Target, a single-stranded DNA-binding protein from Clostridium: MNRVMLIGRLTKDAELKQIEDRDVSLLRFVIAVNRYYNKENSKTDYIPIVVWGRHAEAIHKYMKKGKLISVVGRIQARNYEDKNGNKKYGIEIVSNEIKFLDPKKIDKVVSN

Starting binder, an antibody Fv: VH: EVTLKESGPALVKPTQTLTLTCTFSGFSISIYGVEAGWIRQPPGKALEWLANIYWDDDKYYNPSLKNRLTISKDTSKNQVVLTMTNMDPVDTATYYCARLYSPKNDVWGQGTMVTVSS VL: DIQMTQSPSSLSASVGDRVTITCLASEDIEVFLAWYQQKPGKAPKLLIYAVDDLRSGVPSRFSGSGSGTDYTLTISSLQPEDFATYYCQQDFLQKETFGGGTKVEIK

Computed backbone of the complex, before any changes:
């Protein structure tokens, strides 16, 4: 089983990127997840998230710095070489389940 | 040009298992971010989502049908397969496969009519 | 599960009329709302995704709006080719639900 559940705030505006040959979109961003040890010494984890495809296209315009979201996804190992040829081992969270947690009162449709 | 074609039996008897195959042409189902799914429509009734499968083999099922459905990929044949157990006359419908990875380029098959009767 | 209540179930209107179709979600579905058009004997066609984003090639007379639980499809000036059944669809948290459909008939 590989499942991750996080709540955090975007550290920057997320940018939608298109994969040239496949017309597939992705959205990469980082969320700040607070750890509360005590109020003076809280620590923040910066967790990289990726969303692929139509869900990335649906949410990207709302993914602004400071947005509070919940993320459900899976850990994916991301291995790469740095500039010096050293192998690096990283992770990212692949998510298809994003929920916005900030209030959106101004977006409510008023019908007669 | 990307096309999807559903194949499988037109007639199934009650209690039998239905297997439907969706064949993709002009597109690989292994591309990152790709999602494919199955939707059905009983004659004269609304659309009903059945299941989705992702490029990384994540799967999601209609909760009301979850115990009857299995979705899978055969990447060597570029196919998505739906299996539905214990068929009943109420399952008579047109079954569509669809590629859902981009709203700009969502693609549906023509659909295949499946009749469940004795 | 999230239920989508679509209204009206059918309507008749004249060419040039403004047509409004509504969908109510049983809970907040945020931005995960799409609209499909289906003509008899054909597969559904996506019109609008993410509440208000028109798919490429869809005429500008189609528009979407709404937030939270209340969503609307509007056809600003109905054309003869708009005779069809329209479905809303939510895709929140990977569990899809369609509305019951609205059949639009041209007088």
């Amino acid at each position: 089983m590989n499942r991750v559940m996080l709540i955090g705030r975007l550290t920057k505006d997320a940018e939608l990127k298109q994969i040239e040959d496949r017309d597939v979109s992705l959205l990469r961003f980082v969320i700040a997840v607070n750890r509360y040890y005590n109020k003076e010494n809280s620590k923040t984890d910066y967790i990289p998230i990726v969303v692929w495809g139509r869900h990335a296209e649906a949410i990207h315009k709302y993914m602004k710095k400071g947005k509070l979201i919940s993320v459900v996804g899976r850990i994916q190992a991301r291995n790469y070489e740095d500039k010096n040829g050293n192998k690096k081992y990283g992770i990212e969270i692949v998510s298809n389940e994003i929920k916005f947690l900030d209030p959106k009162k101004i977006d409510k449709v008023v019908s007669n | 040009e990307v096309t999807l074609k559903e194949s499988g039996p037109a007639l199934v008897k009650p209690t039998q298992t239905l297997t439907l195959t969706c064949t993709f042409s002009g597109f690989s189902i292994s591309i990152y971010g790709v999602e494919a799914g199955w939707i059905r429509q009983p004659p004269g009734k609304a659309l009903e989502w059945l299941a989705n499968i992702y490029w990384d083999d994540d799967k999601y099922y209609n909760p009301s049908l979850k115990n009857r459905l299995t979705i899978s990929k055969d990447t060597s044949k570029n196919q998505v397969v739906l299996t539905m157990t214990n068929m009943d006359p109420v399952d008579t419908a047109t079954y569509y496969c669809a590629r859902l990875y981009s709203p700009k380029n969502d693609v549906w098959g023509q659909g295949t009519m499946v009749t469940v009767s004795s | 599960d999230i239920q989508m209540t679509q209204s009206p179930s059918s309507l008749s209107a004249s060419v040039g009329d403004r047509v409004t179709i509504t969908c109510l979600a049983s809970e907040d579905i945020e931005v995960f709302l799409a609209w499909y058009q289906q003509k008899p004997g054909k597969a559904p066609k996506l019109l609008i995704y993410a509440v208000d984003d028109l798919r490429s090639g869809v005429p500008s007379r189609f528009s979407g709006s709404g937030s939270g639980t209340d969503y609307t499809l509007t056809i600003s000036s109905l054309q003869p080719e708009d005779f069809a059944t329209y479905y809303c669809q939510q895709d929140f948290l990977q569990k899809e639900t369609f509305g019951g459909g609205t059949k639009v008939e041209i007088k």

The site spans helices and strands of the target. In the starting design, target R54 forms salt bridges with heavy E35, light D91 and light E96. The heavy chain also meets target R22, D23, W52 and R74, while the light chain covers target H55, A58, K61, Y62, K99 and F100. Numbering is sequential along each chain. All structures and binding effects described here are computed, not measured.

## Design 1: heavy Y32T/Y101Q

For heavy Y32T/Y101Q, the predicted binding verdict is strongly favorable. In CDR-H1, the smaller T32 still rests against target W52. In CDR-H3, Q101 keeps the contacts with target V24 and the R54 backbone but loses a hydrogen bond to the R22 backbone. Heavy R99 gains a salt bridge with target D23, and heavy F27 reaches target R22. Removing two bulky rings may let the loops settle closer, although neither substitution can be credited alone. Both are carried forward.

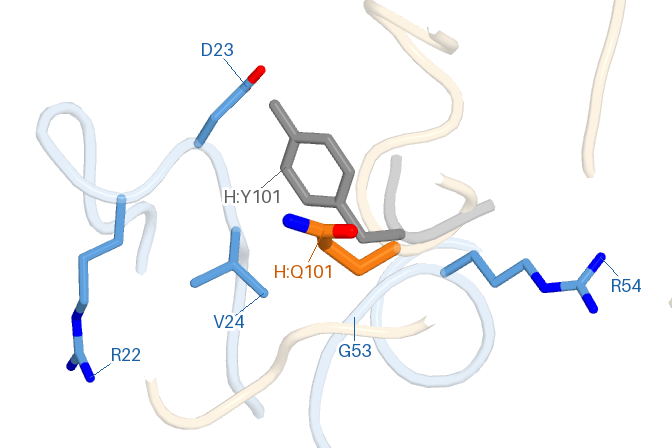
Heavy Y101Q near target R22, D23, V24 and R54, with the old side chain gray, the new one orange and target residues blue. These views use one predicted model apiece and draw its polar contacts as dashes; some don't hold up in repeat predictions, and the text doesn't count them.

## Design 2: light E30Q

Light E30Q probably improves binding, according to the model, and is retained. This CDR-L1 position keeps its packing and hydrogen bond with target F100 but leaves target K99, while heavy K104 gains a salt bridge with target E57. A neutral amide may suit the target backbone better than a carboxylate, since it can donate hydrogen bonds as well as accept them.

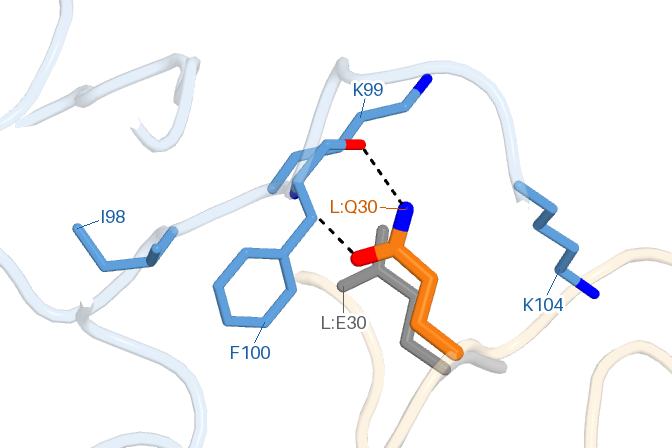
Light E30Q beside target I98, K99 and F100.

## Design 3: heavy L100H

The model says heavy L100H weakens the interface, so leucine stays. Histidine at this CDR-H3 position presses against target R54, which leucine only grazes. However, heavy E35 stops packing against that arginine, and heavy R99 loses its salt bridge with target D23. New hydrogen bonds elsewhere apparently do not compensate.

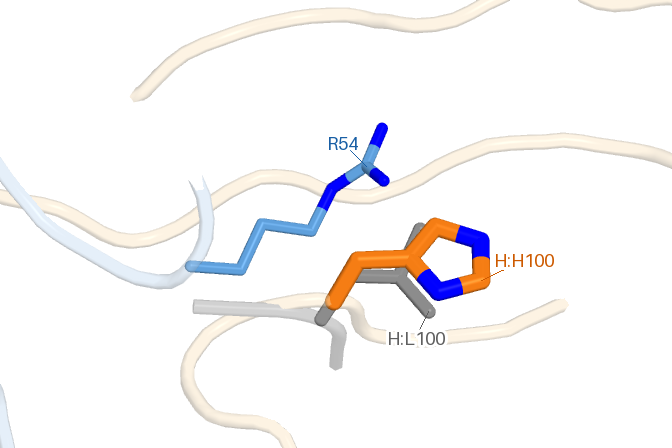
Heavy L100H beside target R54.

## Design 4: light Q94R

From what the model says, light Q94R likely has little effect on binding, and it is not kept. In CDR-L3, arginine preserves the contacts with target N96 but gives up a hydrogen bond to target H55. Heavy Y60 gains a hydrogen bond to target N96 as heavy K104 loses its salt bridge, suggesting an even trade.

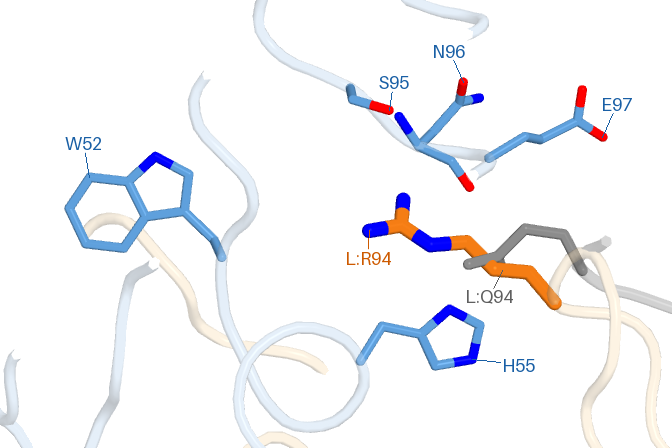
Light Q94R near target H55, N96 and E97.

## Design 5: heavy D56I/P103N

The heavy D56I/P103N variant is predicted to bind about as well as the best design so far, and is set aside. In CDR-H2, I56 keeps packing against target R74 and adds target V94, but forfeits the salt bridge. In CDR-H3, N103 hydrogen-bonds to target R54 and E57, where proline only packed. These gains and losses may cancel.

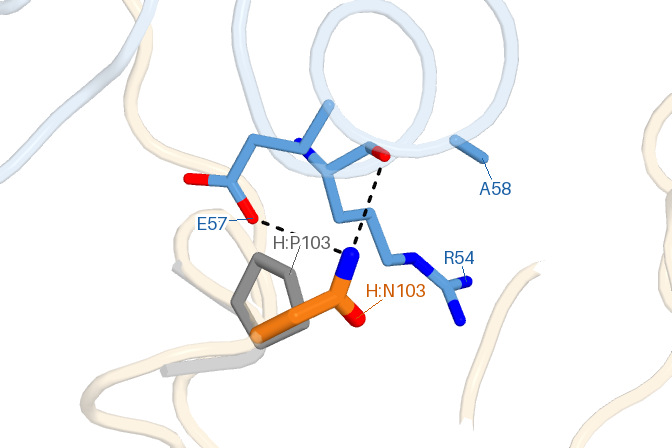
Heavy P103N beside target R54, E57 and A58.

## Design 6: light D52S

For light D52S, the computed binding verdict is neutral, and aspartate stays. Serine in CDR-L2 loses the salt bridge with target K61 and only brushes it. Light D53 still pairs with that lysine, which may explain the tolerance.

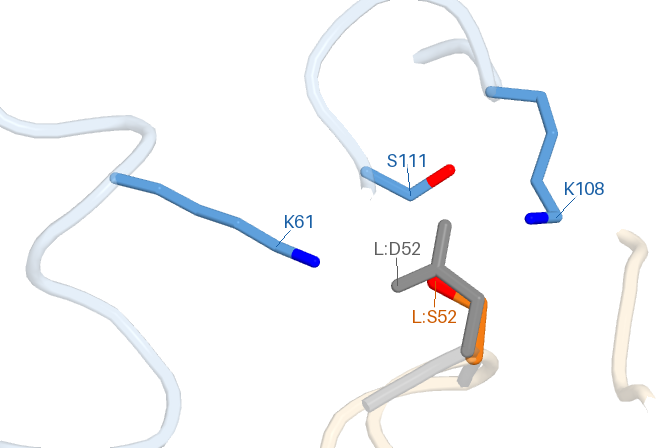
Light D52S near target K61, K108 and S111.

## Design 7: heavy G33K/N52H

Heavy G33K/N52H is expected to impair binding greatly and is dropped. In CDR-H1, K33 lies against target W52, which glycine scarcely reached. In CDR-H2, H52 loses asparagine's marginal contact with target R54. Heavy T32 leaves target W52, and heavy E35 loses its salt bridge with target R54, suggesting that the added bulk displaces neighboring residues.

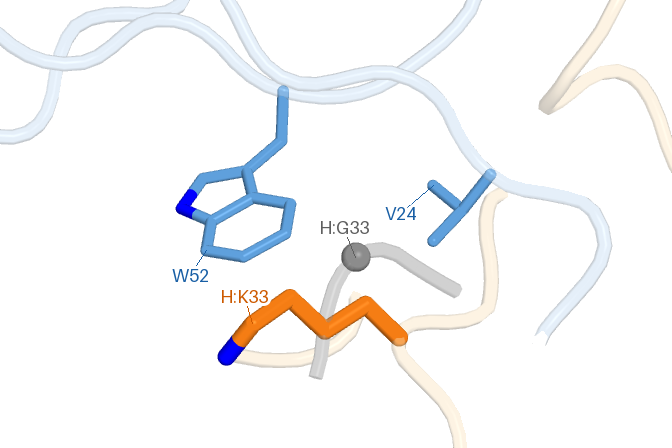
Heavy G33K beside target V24 and W52.

## Design 8: heavy F27E/L100Q

The model says heavy F27E/L100Q greatly weakens the interface, and neither substitution is kept. In CDR-H1, E27 loses phenylalanine's slight contact with target R22, while heavy Q100 remains at the fringe of target R54. The more telling losses may be indirect: the salt bridge from heavy E35 to target R54 and the packing of heavy R99 against target D23.

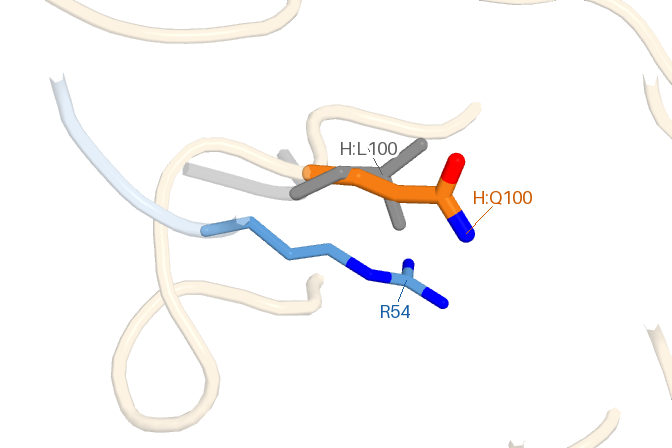
Heavy L100Q beside target R54.

## Design 9: heavy L100W

From what the model says, heavy L100W likely diminishes binding, so leucine again stays. Like histidine, tryptophan makes fuller contact with target R54, while heavy E35 loses its packing there and heavy R99 loses its salt bridge with target D23. A ring at this position seems to gain contact at its neighbors' expense.

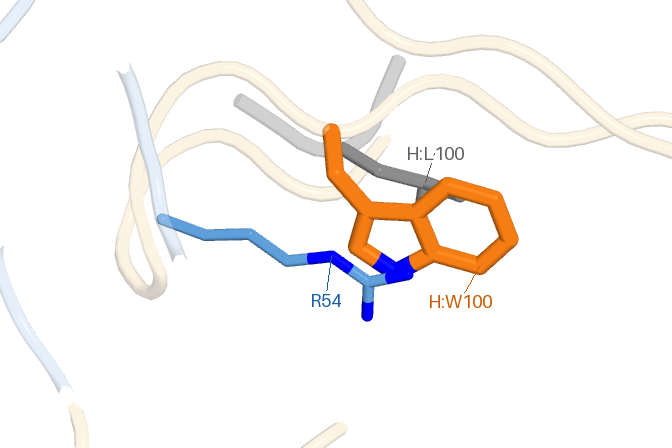
Heavy L100W beside target R54.

## Design 10: heavy E35Q/L100W

The heavy E35Q/L100W variant is predicted to be a weaker binder than the best design so far, and is dropped. W100 again lies against target R54, but neutral Q35 in CDR-H1 cannot form the salt bridge and hardly reaches that arginine. Because L100W is unfavorable alone, the separate cost of E35Q is unclear.

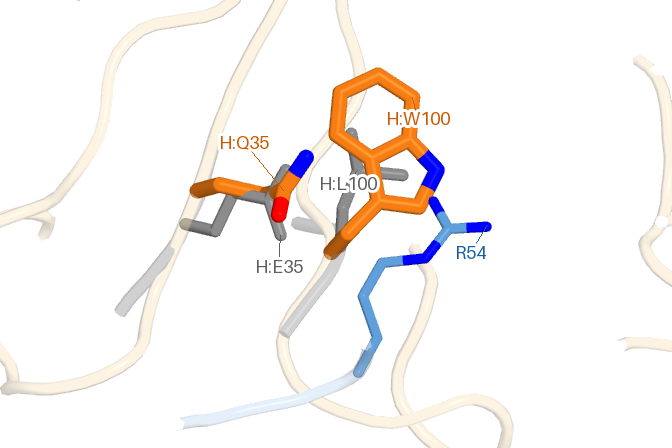
Heavy E35Q/L100W beside target R54.

## Design 11: heavy G33R/light V31A

For heavy G33R/light V31A, the predicted binding verdict is strongly unfavorable, and neither is kept. Heavy G33 lies close to target V24 and W52, and light V31 in CDR-L1 rests against target Y62. The variant cannot be placed reliably on the target, so its contacts are unknown. Crowding by arginine and lost hydrophobic packing are both possible causes.

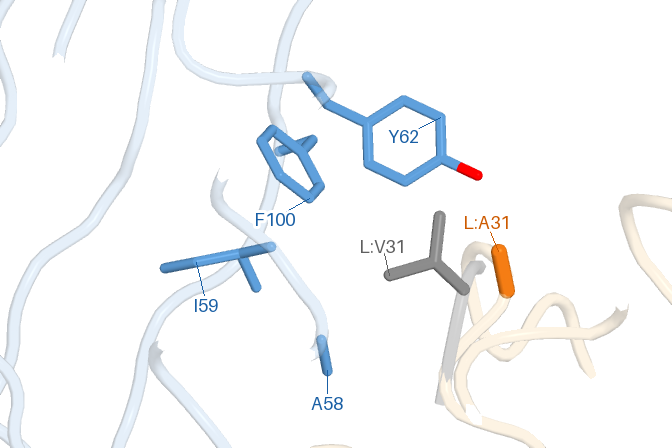
Light V31A, with the variant laid onto the earlier design's pose, near target A58, I59, Y62 and F100.

## Design 12: heavy E35W/W55I

Heavy E35W/W55I probably impairs binding, according to the model, and is dropped. W35 meets target W52 instead of pairing with target R54. In CDR-H2, I55 gives up tryptophan's packing against target W52 and V94 and only skims target R22. Losing either the charge pair or the broad aromatic surface could account for the result.

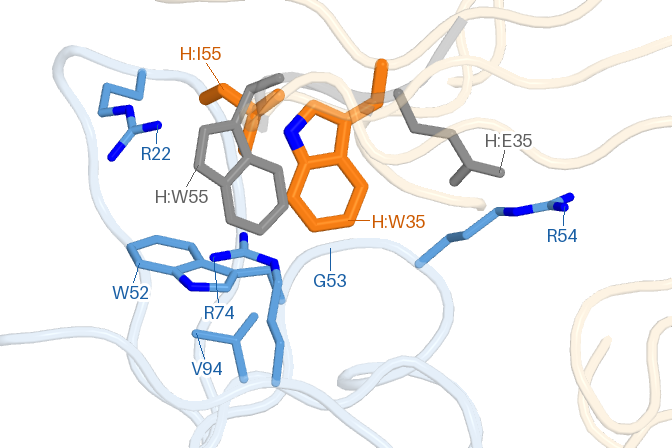
Heavy E35W/W55I near target R22, W52, R54 and V94.

## Design 13: light D53T

The model says light D53T leaves the interface about as strong as before, and aspartate stays. Threonine in CDR-L2 replaces the salt bridge to target K61 with a hydrogen bond. Together with light D52S, this suggests that one acidic partner is enough for that lysine.

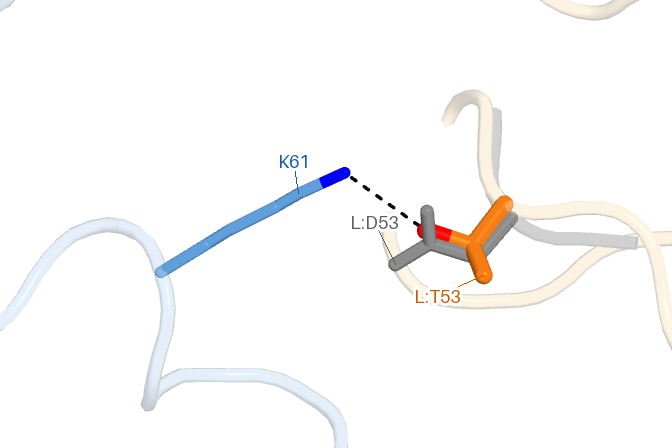
Light D53T beside target K61.

## Design 14: heavy T32A

From what the model says, heavy T32A likely has little effect on binding, and threonine stays. Alanine still contacts target W52, so the threonine hydroxyl appears dispensable.

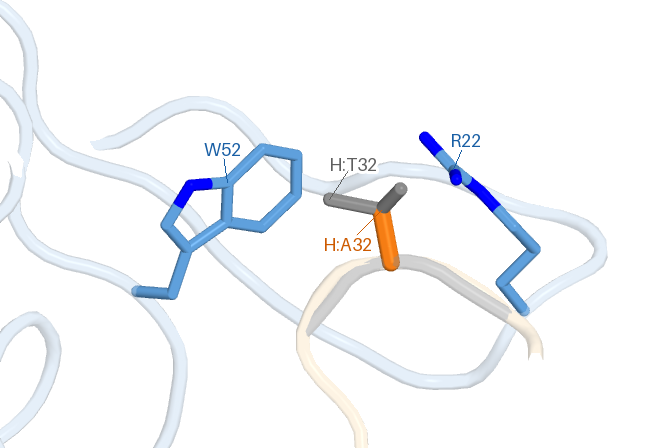
Heavy T32A near target R22 and W52.

## Design 15: heavy F27W/R99Y

The heavy F27W/R99Y variant is computed to be a weaker binder than the best design so far, and is dropped. W27 makes fuller contact with target R22, but Y99 loses arginine's packing and salt bridge with target D23. Heavy S102 also releases that aspartate, and these losses plausibly outweigh the added packing.

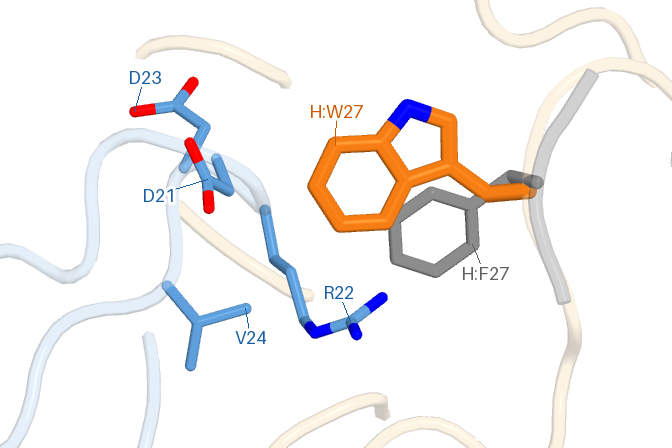
Heavy F27W near target D21, R22, D23 and V24.

## Design 16: light A50V

For light A50V, the predicted binding verdict is unfavorable, so alanine stays. Valine in CDR-L2 touches target Y62 as well as A58, but light F32 shifts from target H55 to F100, and light Y49 leaves target E57. The branched side chain may be too large to sit against this helix without moving its neighbors.

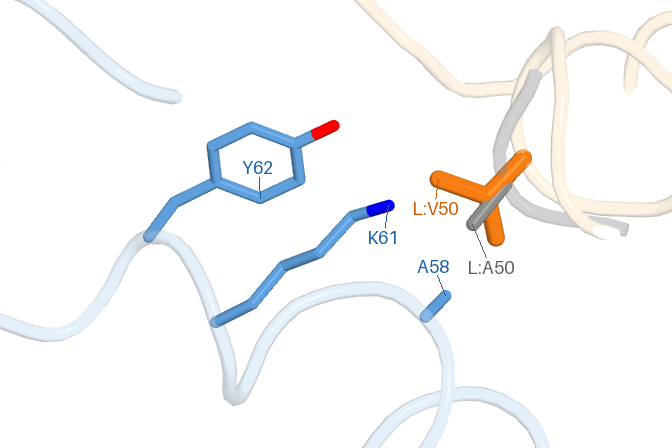
Light A50V beside target A58, K61 and Y62.

## Design 17: heavy V34F/light Q94R

The model says heavy V34F/light Q94R strengthens the interface, and both are kept. Light R94 again holds target N96 and releases target H55. Since Q94R alone is neutral, the gain points to V34F, by itself or in combination. Neither valine nor phenylalanine at this CDR-H1 position makes a stable target contact, so direct contacts do not explain the result. An effect on loop shape is possible, as heavy L100 now packs against target R54 and heavy Q101 hydrogen-bonds to the target R22 backbone.

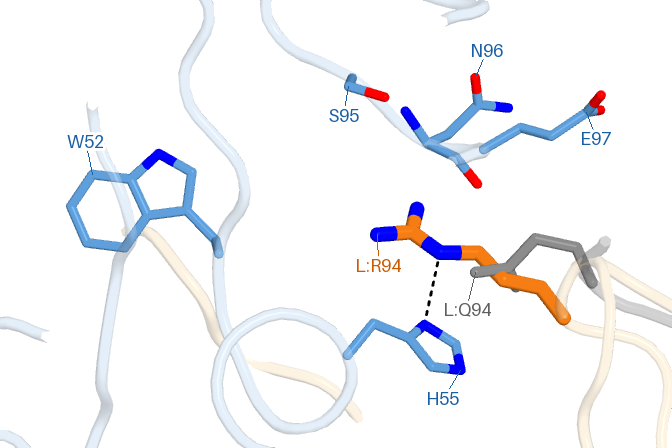
Light Q94R near target W52, H55 and N96.

## The highest-ranked design

The best design overall carries heavy Y32T/V34F/Y101Q and light E30Q/Q94R. It is predicted to bind far better than the starting design, and its interface is modelled with confidence.

Its sequence: VH: EVTLKESGPALVKPTQTLTLTCTFSGFSISITGFEAGWIRQPPGKALEWLANIYWDDDKYYNPSLKNRLTISKDTSKNQVVLTMTNMDPVDTATYYCARLQSPKNDVWGQGTMVTVSS VL: DIQMTQSPSSLSASVGDRVTITCLASEDIQVFLAWYQQKPGKAPKLLIYAVDDLRSGVPSRFSGSGSGTDYTLTISSLQPEDFATYYCQQDFLRKETFGGGTKVEIK

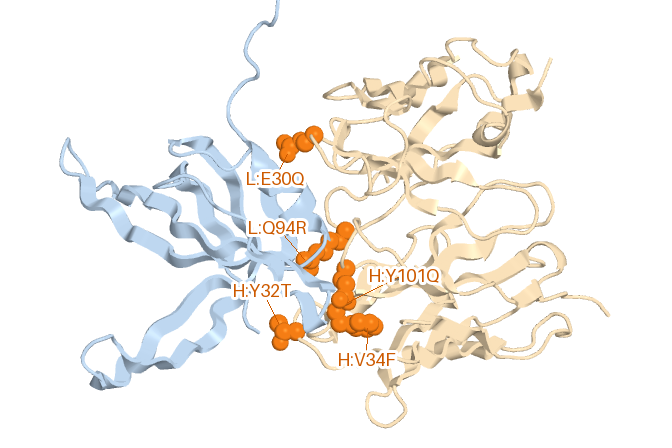
The whole final complex, with the target pale blue, the binder pale orange and side chains that differ from the start as orange spheres.

## What this target wants from a binder

The predictions favor an acidic cluster around target R54, formed by heavy E35, light D91 and light E96, although the two light-chain residues are never varied. They also favor arginine at heavy 99 opposite target D23, supported by hydrogen bonds from heavy S102 and N105. Nonpolar packing comes from heavy W55 against target W52 and V94, and from light V31, F32 and A50 along the target helix bearing A58 and Y62.

The preferred designs combine a small residue at heavy 32 with glutamine at heavy 101, place a neutral amide at light 30, and pair phenylalanine at heavy 34 with arginine at light 94. Either light D52 or D53 can lose its charge individually at little predicted cost.

The predictions disfavor rings in place of leucine at heavy 100 and valine in place of alanine at light 50. Long basic residues at heavy 33 are also suspect, though they appear only in paired substitutions. At this site, extra contact from a larger side chain is not expected to help when it disturbs the binder's existing hold on target R54 or D23.